# Fitting a helical minibinder to RsfS

An exposed protein surface poses a chemical problem: oily side chains gain from being covered, but any polar group covered along with them loses its water and needs a new partner. This site on the ribosomal silencing factor RsfS, from a Bacillota bacterium, mixes aromatic rings, leucines and charged groups across strands, loops and helices.

The target: MFMLKAVKLAGEAAEEKKAADIKILDISSRSSFTDYFILATGLNKIHTRAVADFVEETLAGQGVLPFSKGGYQEGEWILLDYLDFVVHIFTPEARDYYQLERLWHQD

The 77-residue starting binder: PSREEEILEEFYELAKKFVDENYEENVKKRGLSLEEFARLFSVHALMIAAKHKMTLDEFEGYLEDLAEMVFELVEEL

Every structure here is computed, and every verdict on binding comes from a prediction of the interface rather than a measurement. Each mutant is compared with the parent, the best design so far, and all changes are to the binder.

## V43S

Binder V43, in helix 2, packs against target F33, L79 and D81. Does V43S make this a better binder?

Prediction: Yes, it does. S43 hydrogen-bonds to target D81, although binder R39 loses its salt bridge to that residue. A hydroxyl probably suits the carboxylate better than valine's methyl groups do. This mutant becomes the parent.

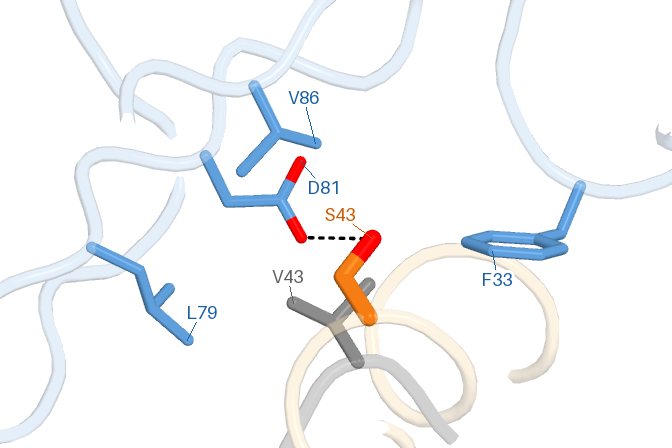
V43S beside target F33, L79, D81 and V86, with the old side chain gray, the new one orange and target residues blue. In every panel, a dashed line is a polar contact in that particular model; the text follows the consensus of the predictions, so the two can differ.

## S42I and L66M

Binder S42, in helix 2, rests on target F33, while binder L66, in helix 3, has no steady target contact. With only these two changes, would binding remain the same?

Prediction: No, it would fall sharply. The mutant has no reliable docked position, so contacts cannot explain the loss. The parent stays.

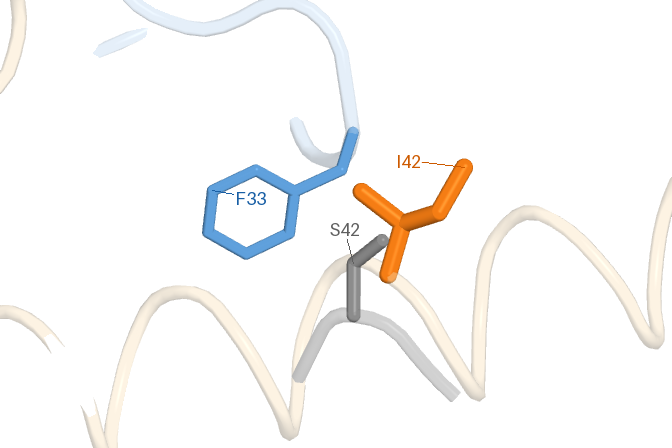
S42I laid onto the parent's pose, beside target F33.

## E36Q, S42I and L63Y

Binder E36, in helix 2, lies against target L83. Binder S42 meets target F33, and binder L63, in helix 3, grazes target S32 and F33. Do these changes weaken binding?

Prediction: Yes, greatly. Again no convincing complex emerges, and the parent stays. S42I is common to both setbacks but has not been tried alone.

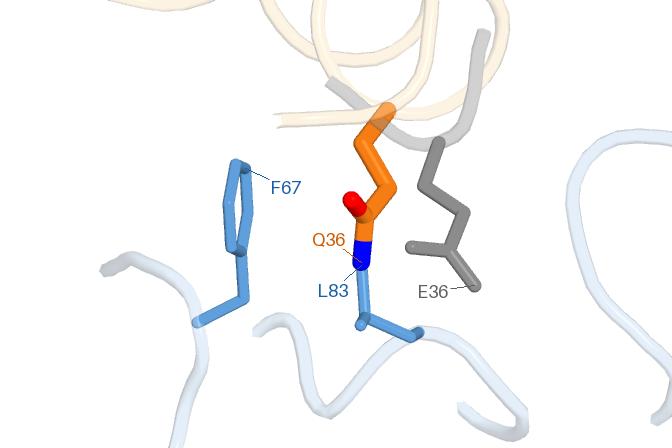
E36Q with target F67 and L83.

## L63Y

Binder L63 only brushes target S32 and F33. Does tyrosine here make a better binder?

Prediction: No, it is about the same. Y63 packs on target S32, but binder R30 loses a hydrogen bond to the target L65 backbone, so gains and losses may cancel. The change is not kept.

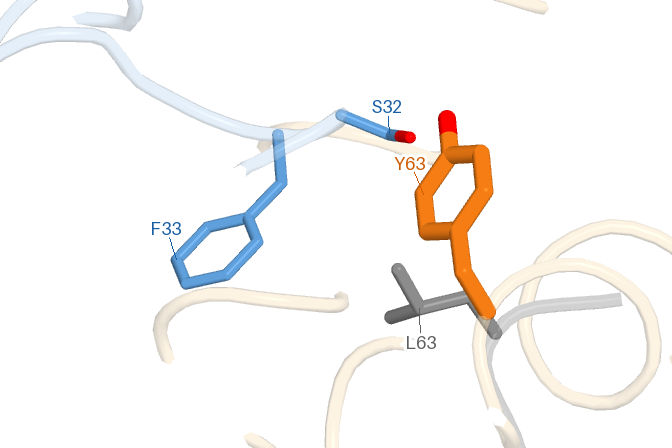
L63Y near target S32 and F33.

## E36Q, F37L and L63Y

Binder E36 touches target L83, its neighbor F37 has no steady target contact, and L63 skims target S32 and F33. If these were the only differences, would binding remain the same?

Prediction: No, it would increase. Q36 still meets target L83, Y63 packs on target S32, and L37 stays off the interface. Since L63Y alone is neutral, the gain probably needs one or both of the other changes, perhaps through less negative charge near an acidic target loop. All three carry forward.

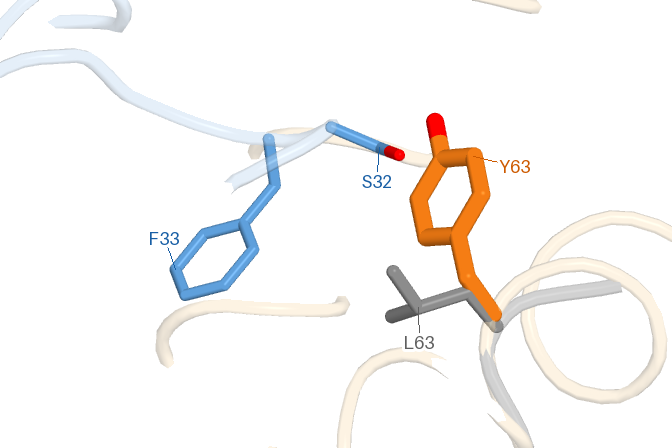
L63Y with target S32 and F33.

## D20K, S42I and L66M

Binder S42 sits against target F33. Neither D20, in binder helix 1, nor L66 makes steady contact with the target. Does this trio weaken binding?

Prediction: No, it strengthens it. I42 packs on target F33, joined by binder S43 and L46, while K20 and M66 remain out of contact. The S42I and L66M pair fared badly earlier, so context evidently matters. Perhaps F37L has altered the binder's internal packing, or D20K helps. All three are kept.

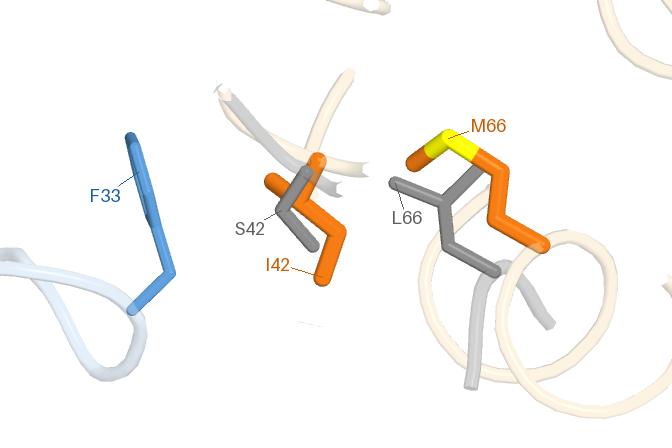
S42I and L66M, with target F33.

## I42A and E60K

Binder I42 packs on target F33, and binder E60, in helix 3, forms a salt bridge with target R30. Do these changes make a better binder?

Prediction: No, a far worse one, with no dependable docking. Alanine offers the ring less cover and lysine may repel the arginine, but the two effects cannot be separated. The parent stays.

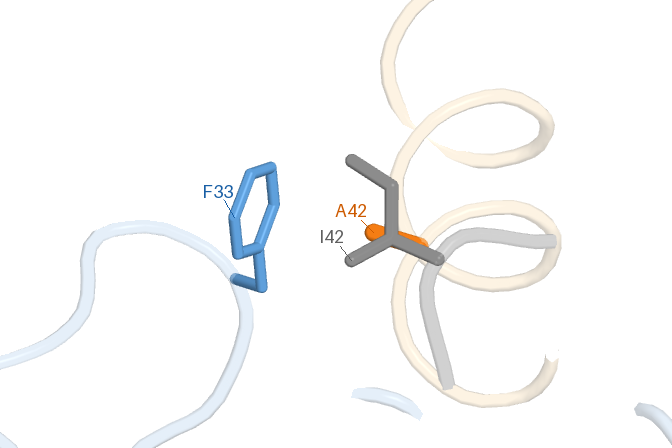
I42A beside target F33.

## F18Q, L46F and L56Y

Binder F18, in helix 1, grazes target S68. Binder L46, in helix 2, meets target F33, F37, L100 and W104, and binder L56, in helix 3, meets target R30 and W104. Would binding remain the same after these changes?

Prediction: No, it would drop steeply. The contacts survive and F46 even adds target L103, so they do not explain the result. Crowding at 46 or weaker internal packing without F18 is possible. None is kept.

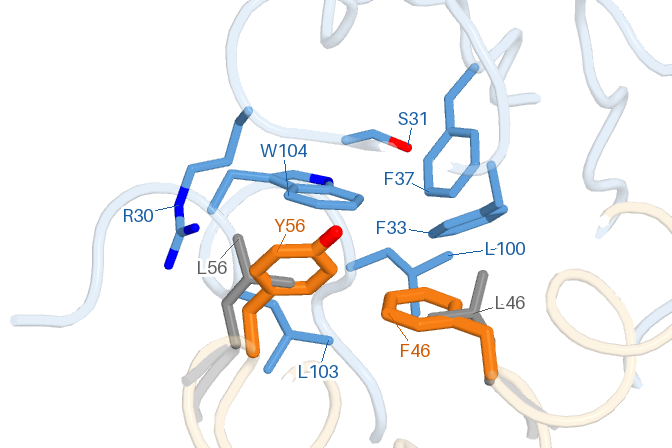
L46F and L56Y among target R30, S31, F33, F37, L100, L103 and W104.

## R39S and L46M

Binder R39, in helix 2, lies against target F33 and L83, and binder L46 contacts target F33, F37, L100 and W104. Do these changes weaken binding?

Prediction: Yes, severely. The binder shifts, with S39 reaching only target F33 and M46 meeting target W77 and L100. Arginine's reach and leucine's branched shape may both help seat the helix. The parent stays.

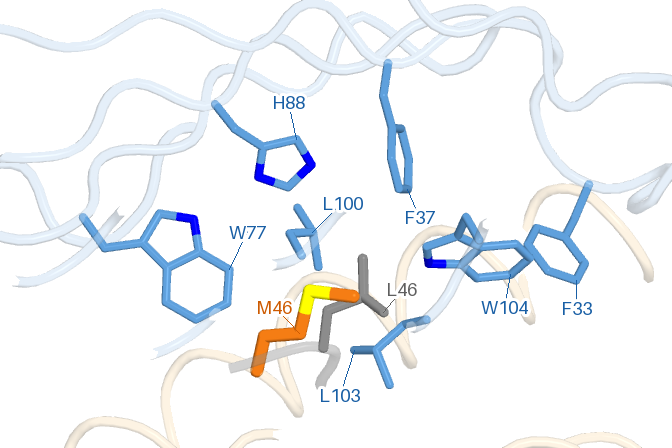
L46M with target F33, F37, W77, H88, L100, L103 and W104.

## S43N and M54A

Binder S43 touches target F33 and hydrogen-bonds to target D81. Binder M54, in a loop, brushes target L103. Does this pair make a better binder?

Prediction: Yes, it does. N43 keeps the bond to target D81, adds one to the target L83 backbone and packs on target V86. The A54 backbone bonds to target W104, and binder R39 gains a salt bridge to target D84. An amide can serve several polar partners, which may help, though either change could be responsible. Both carry forward.

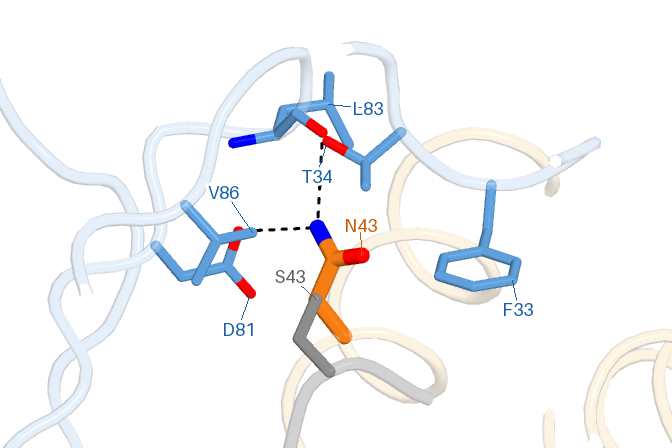
S43N among target F33, T34, D81, L83 and V86.

## L32F

Binder L32, in the loop before helix 2, packs on target F67. If L32F were the only difference, would binding remain the same?

Prediction: No, it would decrease. Binder F32 reaches target L83 as well as F67, but binder N26 and R30 lose hydrogen bonds to the backbone of target F67 and P66, respectively. The larger ring probably nudges helix 1 away. Leucine stays.

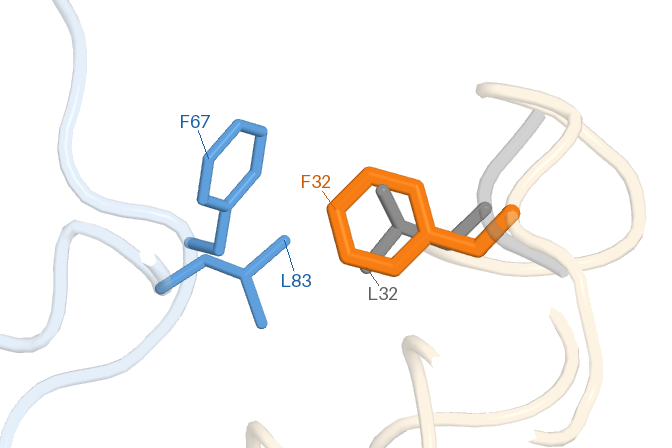
L32F beside target F67 and L83.

## N43H

Binder N43 hydrogen-bonds to target D81 and the L83 backbone, and touches target V86. Does N43H weaken binding?

Prediction: Yes, by a wide margin. H43 still bonds to target D81 and now also meets target F33 and T34, but binder A54 and F59 lose their hold on target W104. The ring may be too bulky to let the rest of the interface settle. Asparagine stays.

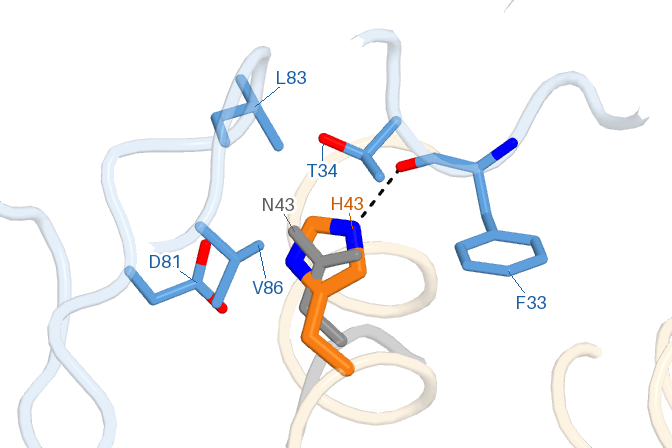
N43H among target F33, T34, D81, L83 and V86.

## N22K and A54I

Binder N22, in helix 1, skims target F67 and S68, while the binder A54 backbone bonds to target W104. Do these changes make a better binder?

Prediction: No, a worse one. I54 keeps the backbone bond, K22 grazes only target S68, and binder L40 loses contact with that serine. These small shifts offer no clear explanation. Neither change is kept.

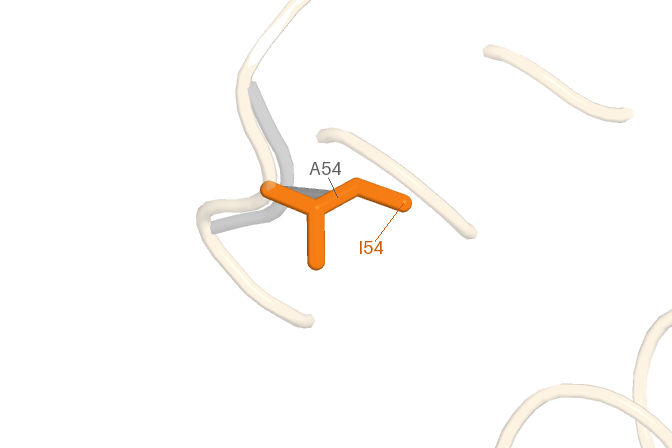
A54I, with no target residue close enough to be drawn.

## L56F

Binder L56 packs on target I27, R30, F33 and W104. With L56F alone, would binding remain the same?

Prediction: Yes, roughly. F56 keeps target R30 and W104 and trades I27 and F33 for S31. This spot seems to accept either hydrophobic shape. The parent stays.

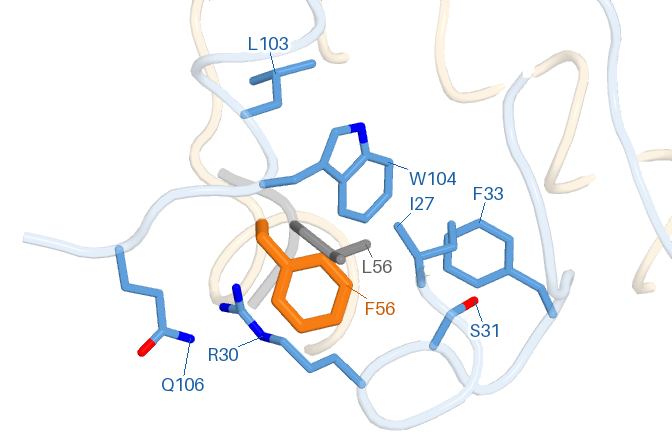
L56F with target I27, R30, S31, F33, L103, W104 and Q106.

## R39E, F59R and E60S

Binder R39 pairs with target D84, bonds to the target F33 backbone and touches target L83. In binder helix 3, F59 covers target F33 and W104, and E60 meets target S31 and hydrogen-bonds to target S32. Do these changes weaken binding?

Prediction: Yes, drastically. E39 retains only packing on target F33, R59 touches target L103 instead, and S60 loses steady contact. An acid near target D84, lost aromatic packing and missing hydrogen bonds could each contribute. None is kept.

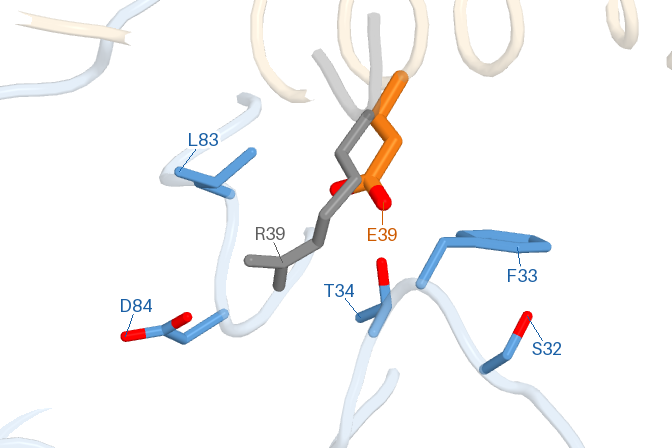
R39E near target S32, F33, T34, L83 and D84.

## R30S and E60F

Binder R30, in helix 1, bonds to the backbone of target L65 and P66 and rests on target F67. Binder E60 meets target S31 and bonds to target S32. Does this pair make a better binder?

Prediction: No, a much worse one. Binder S30 makes no steady contact, while F60 packs on target R30, S31, F33 and W104. The added packing apparently cannot replace the hydrogen bonds lost at the two positions. The parent stays.

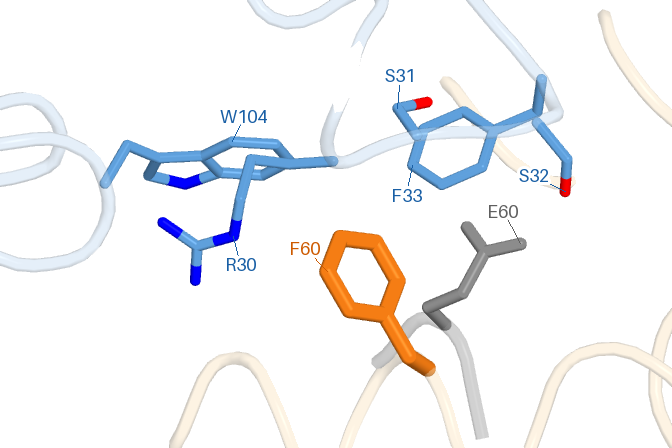
E60F among target R30, S31, S32, F33 and W104.

## R30I, N43L and L56A

Binder R30 holds the backbone of target L65 and P66, binder N43 bonds to target D81 and L83, and binder L56 covers target I27, R30, F33 and W104. With these three changes, would binding remain the same?

Prediction: No, it would decrease greatly. The binder moves, I30 loses contact, and A56 packs only on target W104 while gaining a backbone bond to target L103. L43 presses on target D81 without a hydrogen bond, a likely cost, though the blame may be shared. None is kept.

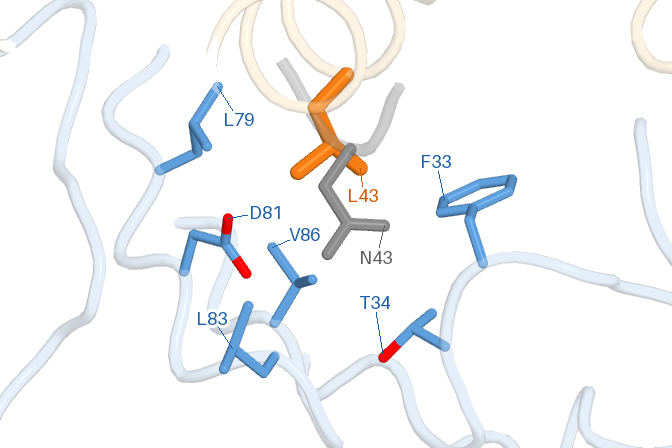
N43L with target F33, T34, L79, D81, L83 and V86.

## What RsfS wants from a binder

The best design is the mutant that introduces S43N and M54A. It carries D20K, E36Q, F37L, S42I, V43N, M54A, L63Y and L66M, and is predicted to bind far better than the start.

Its sequence: PSREEEILEEFYELAKKFVKENYEENVKKRGLSLEQLARLFINHALMIAAKHKATLDEFEGYYEDMAEMVFELVEEL

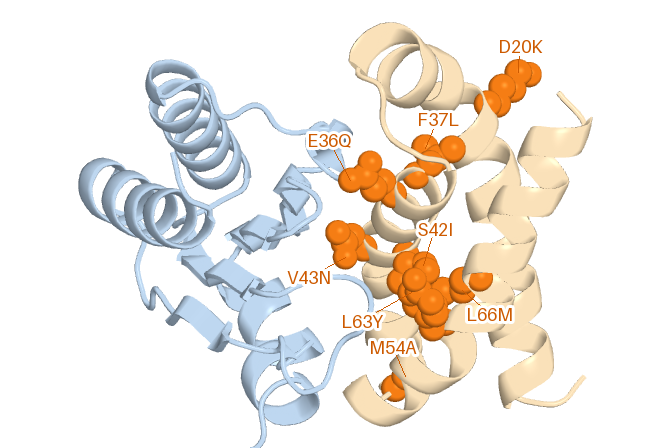
The final complex, with the target pale blue, the binder pale orange and side chains that differ from the start as orange spheres.

The predictions favor a compact polar side chain at binder position 43, serine or asparagine, to partner target D81. Around it they favor hydrophobic cover: binder I42 and F59 on target F33, and binder L46, M47 and A50 across the patch of target F37, W77, L79, L100 and W104. Binder position 56 takes leucine or phenylalanine, while isoleucine at 42 appears to depend on the surrounding sequence.

They also favor keeping the polar anchors: binder N26 and R30 on the target backbone from L65 to F67, binder R39 by target D84, and binder E60 on target S32. Every mutant that replaces binder R30, R39 or E60 has much weaker predicted binding, though always with other changes present.

The clearest things to avoid are histidine at binder position 43 and phenylalanine at binder position 32. Each adds contacts locally, loses others elsewhere and lowers predicted binding.